Mutating a nanobody against a bacterial response regulator

A methionine lies midway along a helix of the target, a two-component response regulator from the Rhizobium/Agrobacterium group. Its flexible, oily side chain has a valine and a leucine to one side and a run of acidic residues to the other. All structures and binding effects described here are computed, and none is measured.

Target sequence: MNVLVLEDDVLLAMDVEDYLIEQGHQVVGPFARIPQALAAIREGRIDGAILDLNLNGELSFPVIEALQERGIPLIVCSGYAELPELKATLAGLPLIAKPWNPQKMSMLMDEHFPALPERRAASN

Starting nanobody: QLQLVESGGGLVQAGGSLRLSCTASGSTRSMGWFRQGPGKEREFVAVIFLGSGVIYYVDSVKGRFTISRDNAKNTLYLQMNSLKSEDTAVYYCAARSRESFGEFYWGKGTRVTVSS

Structure prediction before any mutation:
């Protein structure tokens, strides 16, 4: 599955990329800035996305909106999940708190992303 | 346990060049360069995401620094050209082990001093 990653903390981006590769995904990015992520979405072939909500003070809502317009499932990584003014916009989105963990991420991806080939690979 | 060994630091005149190396003792995925200047916090410099192949630089080094990797030698490189005094720092290699989450392995660092 082609998974877009938007995260401006390079260490966290490396961690998310490594996790996704271990689960059998291909990573689009990671990107640290919104325009690069939007360009990748416009070019197509994104099956899911994992996004940081706050990119050094810039909120990733344009990317969230672009993904939702295209029906691409997404998970938001955030320390801002409880902000009152953002609650309505984030309502119904899968959220994972920082620091994320593999078990929680796996559960969210299983629930919200298409089935992975690796989850079925034992049939080979 | 993953060990990272940096080399190639030294004293160089402004406008000069240095090539840093980092050799890993075991399997890695993503690797990157970070630096810490005198009295400053550690900051990101460059990364190469091995799964995707994406390369990313901090804005202040774009066009001057080039990150590359030799997978056969398990070695990460940073070619630093057109060096400026603000590039003076201890440069650290960082890598994620394939076998763990949540922590990165860091080298001991190699010192780069750029004199005017």
């Amino acid at each position: 599955m082609n998974v877009l990653v938007l995260e401006d903390d390079v260490l966290l981006a490396m961690d998310v990329e490594d996790y996704l590769i271990e689960q059998g995904h291909q990573v689009v990015g990671p990107f640290a800035r919104i325009p690069q992520a939007l360009a990748a979405i416009r070019e197509g072939r994104i099956d899911g996305a994992i996004l940081d909500l706050n990119l050094n003070g810039e909120l990733s809502f344009p990317v969230i909106e672009a993904l939702q317009e295209r029906g691409i499932p997404l998970i938001v990584c955030s320390g801002y999940a409880e902000l009152p003014e953002l609650k309505a916009t984030l309502a119904g989105l899968p959220l994972i708190a920082k620091p994320w963990n593999p078990q929680k991420m796996s559960m969210l991806m299983d629930e919200h992303f298409p089935a992975l080939p690796e989850r079925r690979a034992a049939s080979n | 346990q993953l060990q990272l060994v940096e080399s190639g630091g030294g004293l160089v005149q402004a406008g000069g060049s240095l090539r840093l190396s980092c050799t890993a003792s075991g399997s890695t995925r993503s690797m990157g360069w970070f630096r810490q200047g005198p009295g400053k916090e550690r900051e990101f410099v460059a990364v190469i995401f091995l799964g995707s192949g994406v390369i990313y630089y901090v804005d202040s080094v774009k066009g001057r620094f080039t990150i590359s990797r030799d997978n056969a030698k398990n070695t990460l490189y940073l070619q630093m050209n057109s060096l400026k005094s603000e590039d003076t720092a201890v440069y650290y290699c960082a890598a994620r082990s394939r076998e763990s989450f949540g922590e990165f392995y860091w080298g001991k660092g190699t010192r780069v001093t750029v004199s005017s």

Numbering is sequential along each chain, with no antibody scheme applied. Each step mutates the template, meaning the best binder so far.

The first step puts valine in place of Phe104, probably a neutral change for predicted binding. Phenylalanine touches target Leu11 and Met14, while the shorter valine reaches only Leu11. A smaller hydrophobic group seems adequate, but the template stays unchanged.

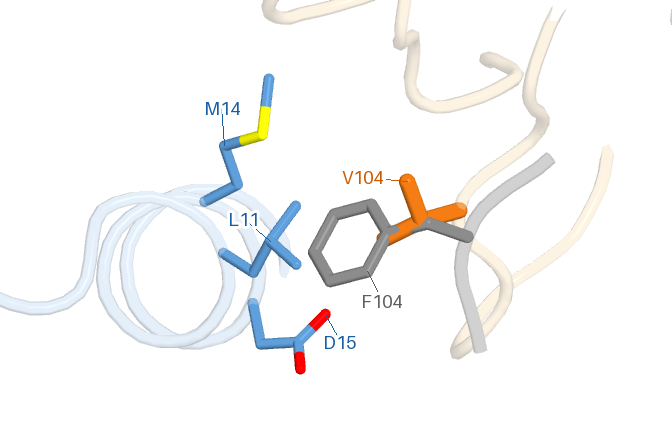
Valine (orange) in place of binder Phe104 (gray), with target Leu11, Met14 and Asp15 in blue. Each close-up shows one of several predicted models, with close polar atoms joined by dashes; the text follows the consensus of the predictions, so the two can differ.

Isoleucine in place of Leu50 appears beneficial to modelled binding. Leucine only grazes target Glu17, whereas the backbone of isoleucine hydrogen-bonds to it. Branching nearer the main chain may help position the loop. Although binder Arg98 loses its salt bridge to target Glu22, this becomes the template.

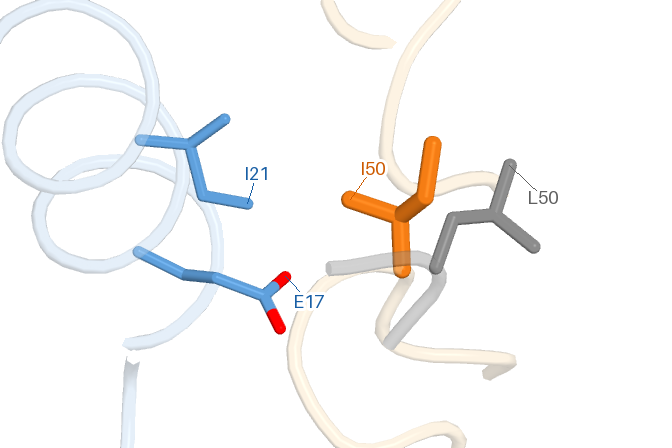
Isoleucine in place of Leu50, with target Glu17 and Ile21.

Tyrosine in place of Arg96 is predicted to be binding-neutral. Salt bridges to target Asp15 and Asp18 give way to a hydrogen bond to Asp15, while packing against both and Met14 persists. Charge may be dispensable here. The template keeps arginine.

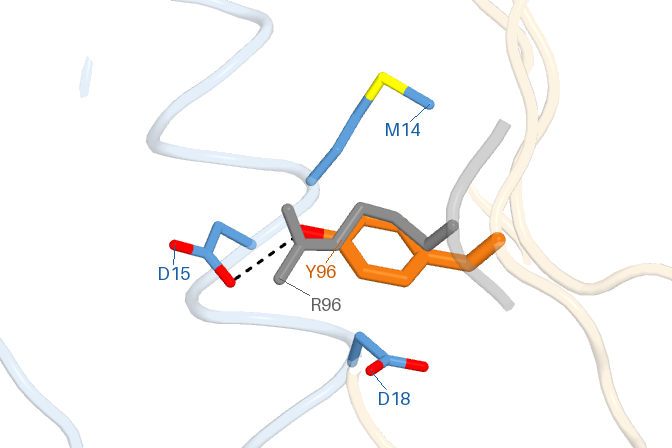
Tyrosine in place of Arg96, with target Met14, Asp15 and Asp18.

Next come valine in place of Arg29 and methionine in place of Ser30, giving what is expected to be a far worse binder. Arginine had formed salt bridges with target Asp18 and Glu22, and serine a hydrogen bond with target Glu17. Neither replacement offers that chemistry, which may explain why no reliable complex emerges. Both are dropped.

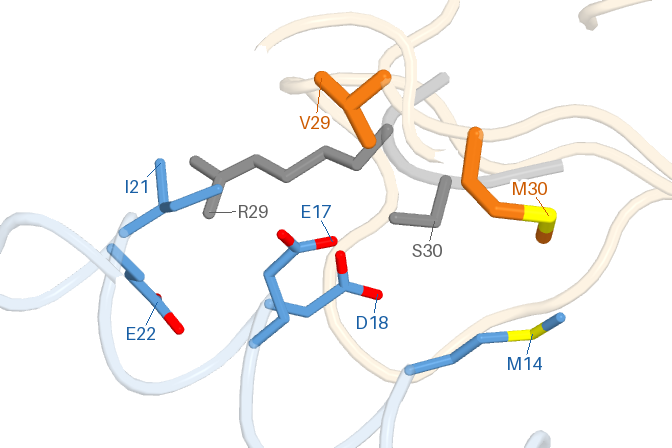
Valine in place of Arg29 and methionine in place of Ser30, with target Met14, Glu17, Asp18 and Glu22.

Tyrosine in place of Ser30 appears to benefit predicted binding. Contact with target Met14 remains, and the hydrogen bond moves from target Glu17 to Asp18, perhaps because the hydroxyl reaches farther. Binder residues 50 and 51 lose their backbone bonds to Glu17, yet tyrosine enters the template.

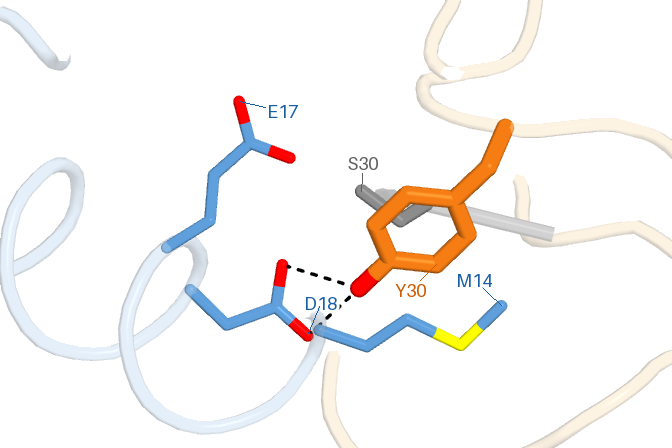
Tyrosine in place of Ser30, with target Met14, Glu17 and Asp18.

Serine in place of Gly51 is a computed loss for binding. Neither residue holds a steady contact with the target. Elsewhere, binder Phe49 leaves target Val10 and binder Arg96 settles against target Asp18, so the contacts give no clear explanation. Glycine stays.

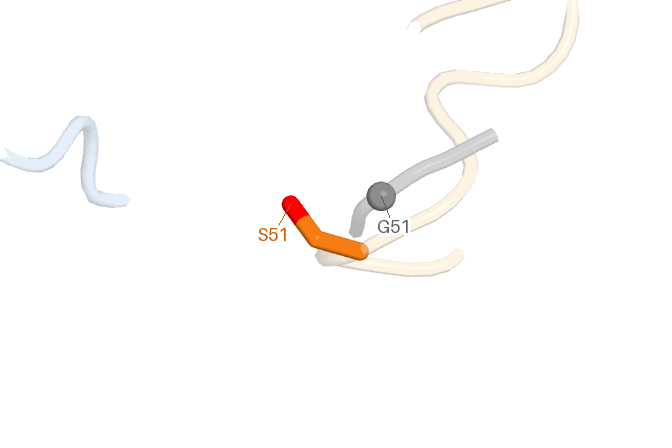
Serine in place of Gly51, with no target residue near enough to draw.

With tryptophan in place of Phe49, the prediction is a far worse binder. Phenylalanine nestles among target Val10, Ala13, Met14, Glu17 and Pro30. Tryptophan adds a hydrogen bond to Glu17 but loses Ala13, and binder Ser52 loses its bond to target Gly29. The larger ring probably fits poorly and is discarded.

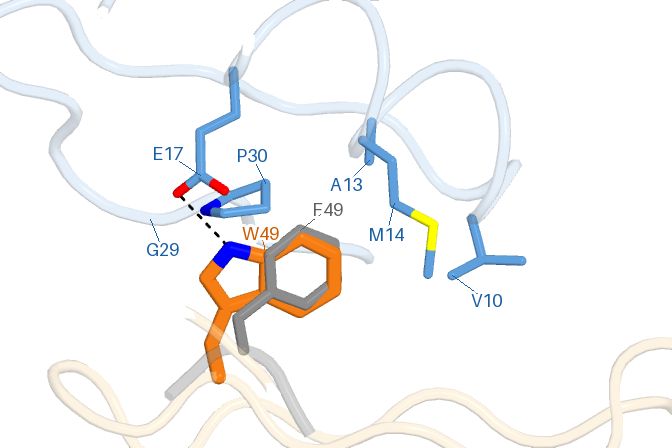
Tryptophan in place of Phe49, with target Val10, Ala13, Met14, Glu17 and Pro30.

Lysine in place of Ser52, together with leucine in place of Tyr56, appears highly detrimental to modelled binding. Serine had bonded to the target backbone at Gly29, and tyrosine at Glu7 while also touching Asp8, Val10 and Ala32. The variant cannot be placed reliably, and the blame cannot be divided. The template stands.

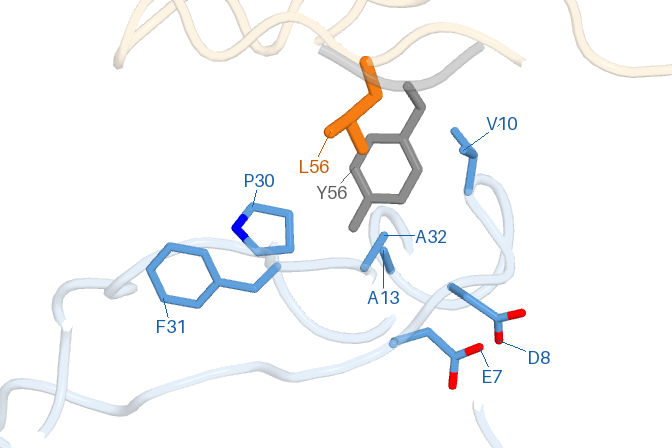
Leucine in place of Tyr56, with target Glu7, Asp8, Val10 and Ala32.

Histidine in place of Phe104 is a large predicted loss for binding. The template's ring rests on target Leu11 and Met14, but the variant has no convincing bound position. Since valine is tolerated, polarity is a likelier problem than reduced size. Phenylalanine remains.

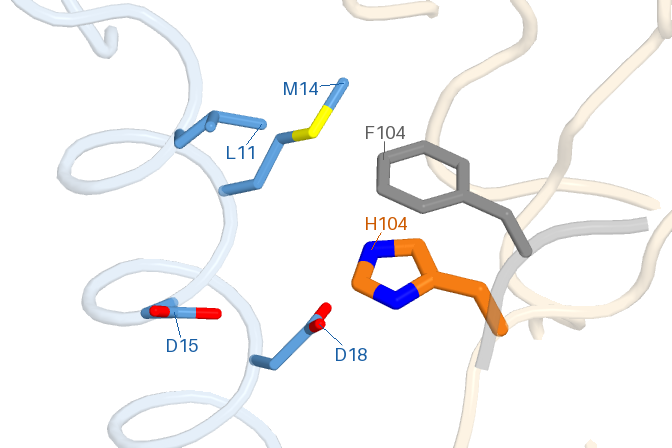
Histidine in place of Phe104, with target Leu11, Met14, Asp15 and Asp18.

Serine in place of Tyr30 and leucine in place of Phe49 are expected to make a far worse binder. The pair removes the tyrosine bonded to target Asp18 and the ring lying between target Met14 and Pro30. No dependable complex results, and the template is unchanged.

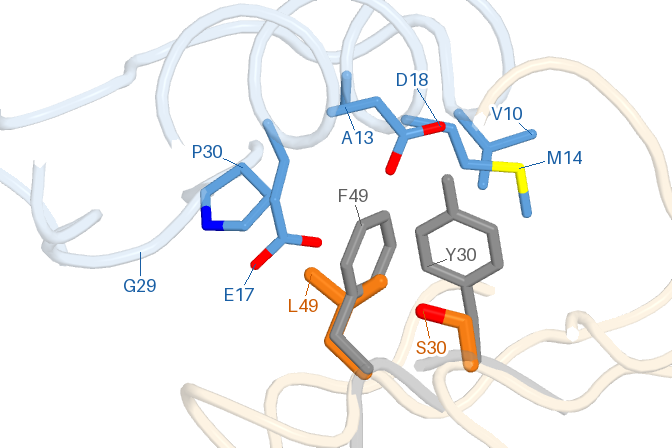
Leucine in place of Phe49 and serine in place of Tyr30, overlaid on the earlier pose, with target Met14, Glu17, Asp18 and Pro30.

Serine in place of Tyr30, now with lysine in place of Arg96, appears beneficial to computed binding. The binder shifts, and position 30 bonds to target Glu17 instead of Asp18. Where arginine bridged to target Asp18, lysine bridges to Asp15 and lies against Met14 and Asp18. Binder Arg29 also gains a salt bridge to target Glu22. This new template differs from the second step's only by lysine, which points to lysine as the useful change.

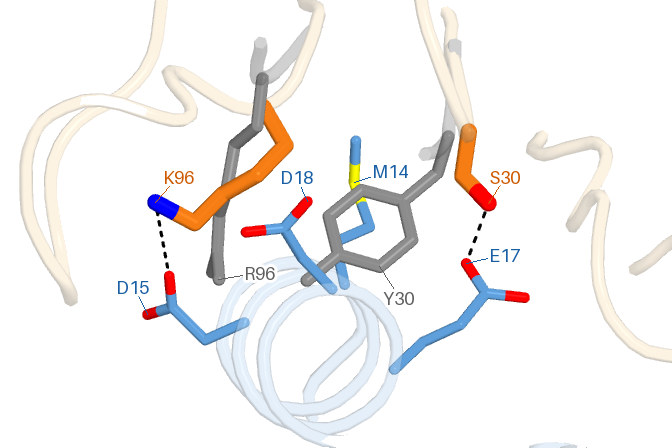
Lysine in place of Arg96 and serine in place of Tyr30, with the old binder overlaid on the new pose beside target Met14, Asp15, Glu17 and Asp18.

Leucine in place of Phe49, this time alone, is a large loss for predicted binding. Without the ring against target Ala13, Met14, Glu17 and Pro30, the binder finds no reliable placement. Hydrophobicity alone seems insufficient, and a flat shape probably matters. Phenylalanine stays.

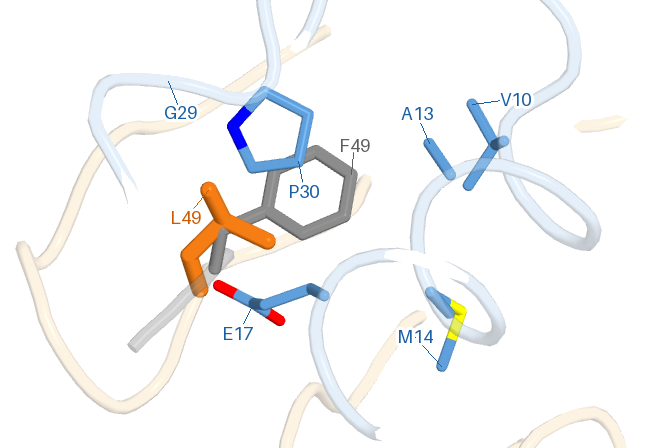
Leucine in place of Phe49, overlaid on the earlier pose, with target Ala13, Met14, Glu17 and Pro30.

Asparagine in place of Lys96 is probably a neutral change in modelled binding. The salt bridge to target Asp15 becomes a hydrogen bond, and contact with target Met14 and Asp18 survives. As with tyrosine, an uncharged donor seems to suffice. The template retains lysine.

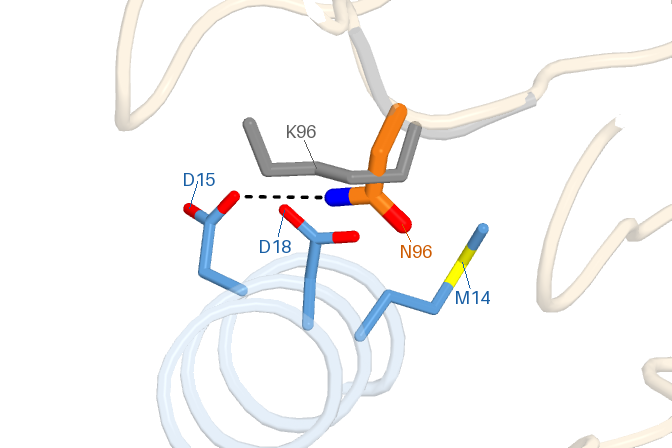
Asparagine in place of Lys96, with target Met14, Asp15 and Asp18.

Tyrosine in place of Phe101 and leucine in place of Phe104 appear to improve predicted binding. Position 101 moves from target Asp15, Trp100 and Pro102 to Asp18, Tyr19 and Glu22. Position 104 gives up target Leu11 and Asp15 but keeps Met14, and binder Lys96 and Gly102 gain polar contacts to target Asp18. Both mutations join the template, though neither can be credited alone.

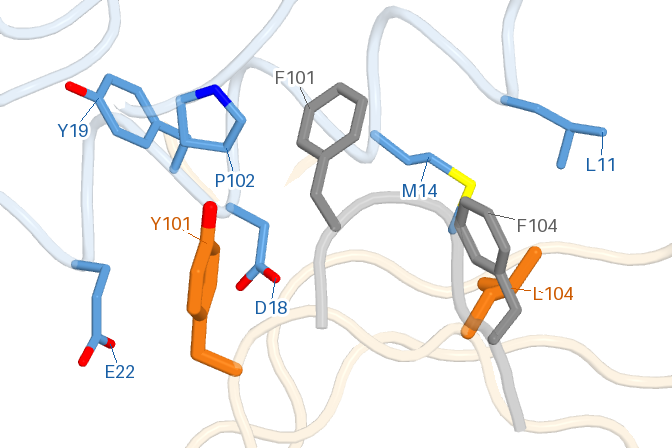
Tyrosine in place of Phe101 and leucine in place of Phe104, with the old binder overlaid on the new pose beside target Met14, Asp18, Tyr19 and Glu22.

Histidine in place of Phe49, with threonine in place of Ser97, is a large computed loss for binding. Serine only brushes target Asp18, whereas phenylalanine is surrounded by target Ala13, Met14, Glu17 and Pro30. No trustworthy complex forms. The polar ring is the likelier cause, though it is not tested alone, and both mutations are dropped.

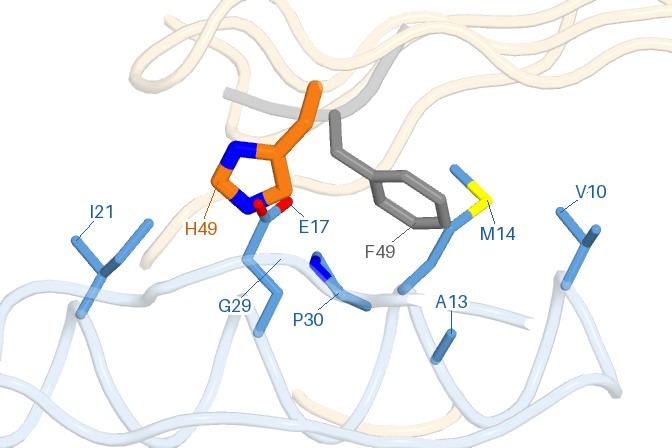
Histidine in place of Phe49, overlaid on the earlier pose, with target Ala13, Met14, Glu17 and Pro30.

Lysine in place of Arg29 and arginine in place of Phe49 are predicted to give a far worse binder. Lysine preserves the charge that paired with target Asp18 and Glu22, but arginine brings charge to the ring's largely nonpolar seat. That mismatch may be why no reliable arrangement appears. Neither is kept.

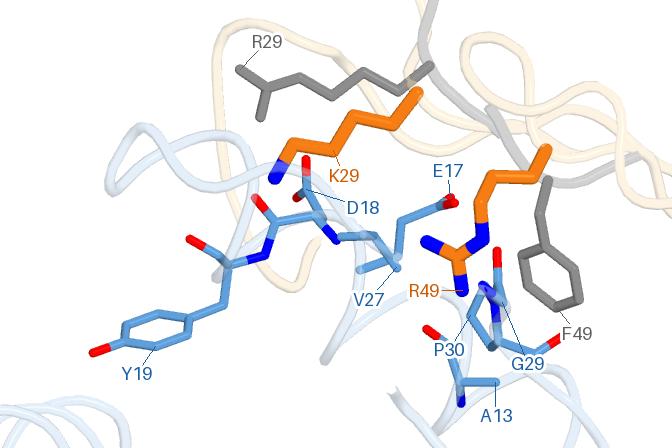
Arginine in place of Phe49 and lysine in place of Arg29, overlaid on the earlier pose, with target Ala13, Glu17, Asp18 and Pro30.

Valine in place of Ile50, with phenylalanine in place of Tyr56, appears beneficial to modelled binding. Valine keeps isoleucine's backbone bond to target Glu17. Phenylalanine gives up a hydrogen bond to target Ala32 but extends its packing from Phe31 and Ala32 to Val10 and Pro30. Broader nonpolar contact may contribute, though the mutations are not separated. Both enter the template.

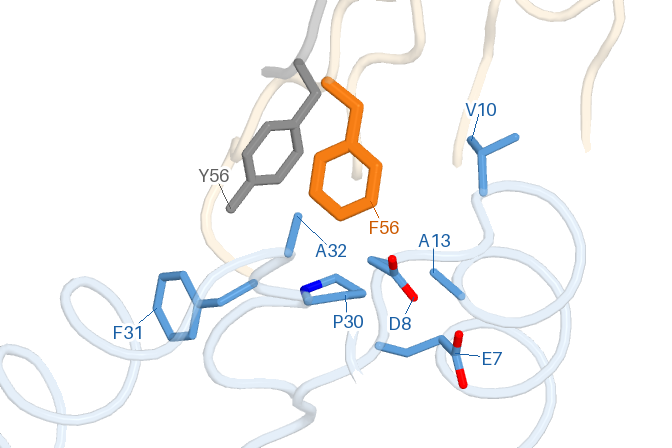
Phenylalanine in place of Tyr56, with target Val10, Pro30, Phe31 and Ala32.

Threonine in place of Phe49, with asparagine in place of Ser52, is a large predicted loss for binding. Threonine retains target Glu17 and Pro30 but misses Ala13 and Met14. Asparagine makes no lasting contact where serine bonded to the backbone of target Val27 and Gly29. Either loss could matter, and the template stands.

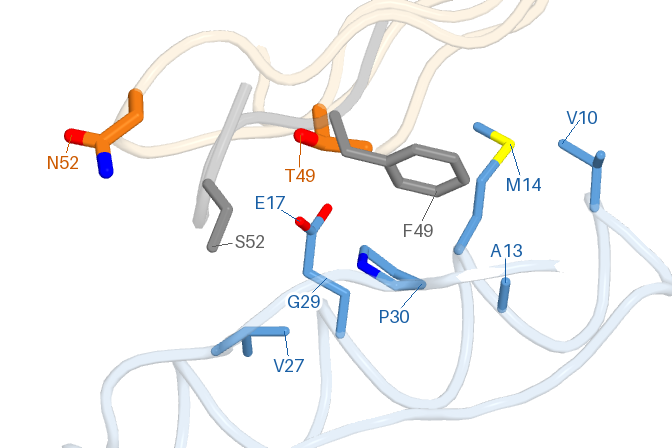
Threonine in place of Phe49 and asparagine in place of Ser52, with target Met14, Glu17, Val27, Gly29 and Pro30.

Phenylalanine in place of Arg29 is expected to make a worse binder. The ring touches target Asp18, Ile21 and Glu22 but cannot reproduce arginine's salt bridges to the two acids, suggesting that charge matters here. Arginine stays.

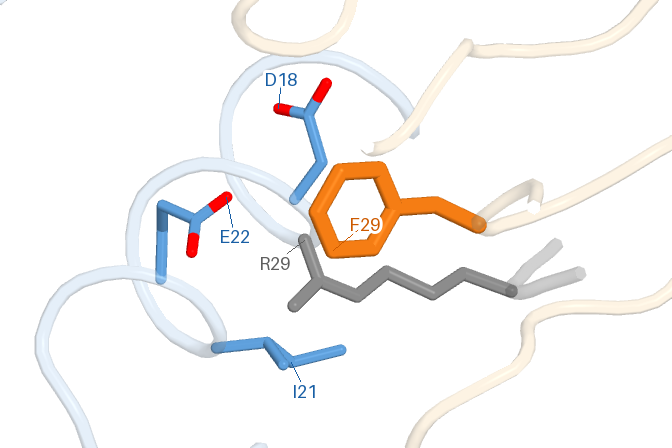
Phenylalanine in place of Arg29, with target Asp18, Ile21 and Glu22.

The best design overall carries Val50, Phe56, Lys96, Tyr101 and Leu104. It is predicted to be a far better binder than the starting nanobody, and its interface is modelled with confidence.

Final nanobody: QLQLVESGGGLVQAGGSLRLSCTASGSTRSMGWFRQGPGKEREFVAVIFVGSGVIFYVDSVKGRFTISRDNAKNTLYLQMNSLKSEDTAVYYCAAKSRESYGELYWGKGTRVTVSS

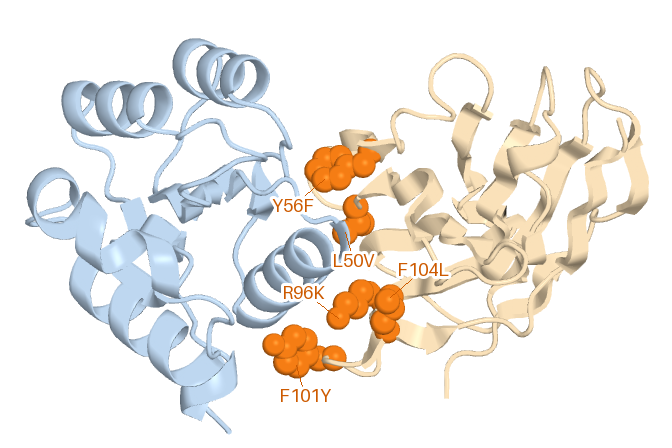
The final complex, with the target pale blue, the binder pale orange and side chains that differ from the start as orange spheres.

Against this target, the predictions favor a nonpolar core with polar contacts around it. The core is binder Phe49, lying against target Ala13, Met14 and Pro30, and every variant that replaces it fares far worse. It is supported by an aromatic ring at binder position 56 and a hydrophobic side chain at 104, where histidine is best avoided.

Facing the target's acidic residues, the predictions favor arginine at binder position 29 over nonpolar replacements, and a hydrogen-bond donor at 96, where lysine and asparagine do about equally well. Binder Tyr101, tested only alongside Leu104, lies on the same helix. In the binder's loop, they favor valine or isoleucine at 50, glycine at 51 and serine at 52, which together hydrogen-bond to target Glu17 and the backbone of target Val27 and Gly29.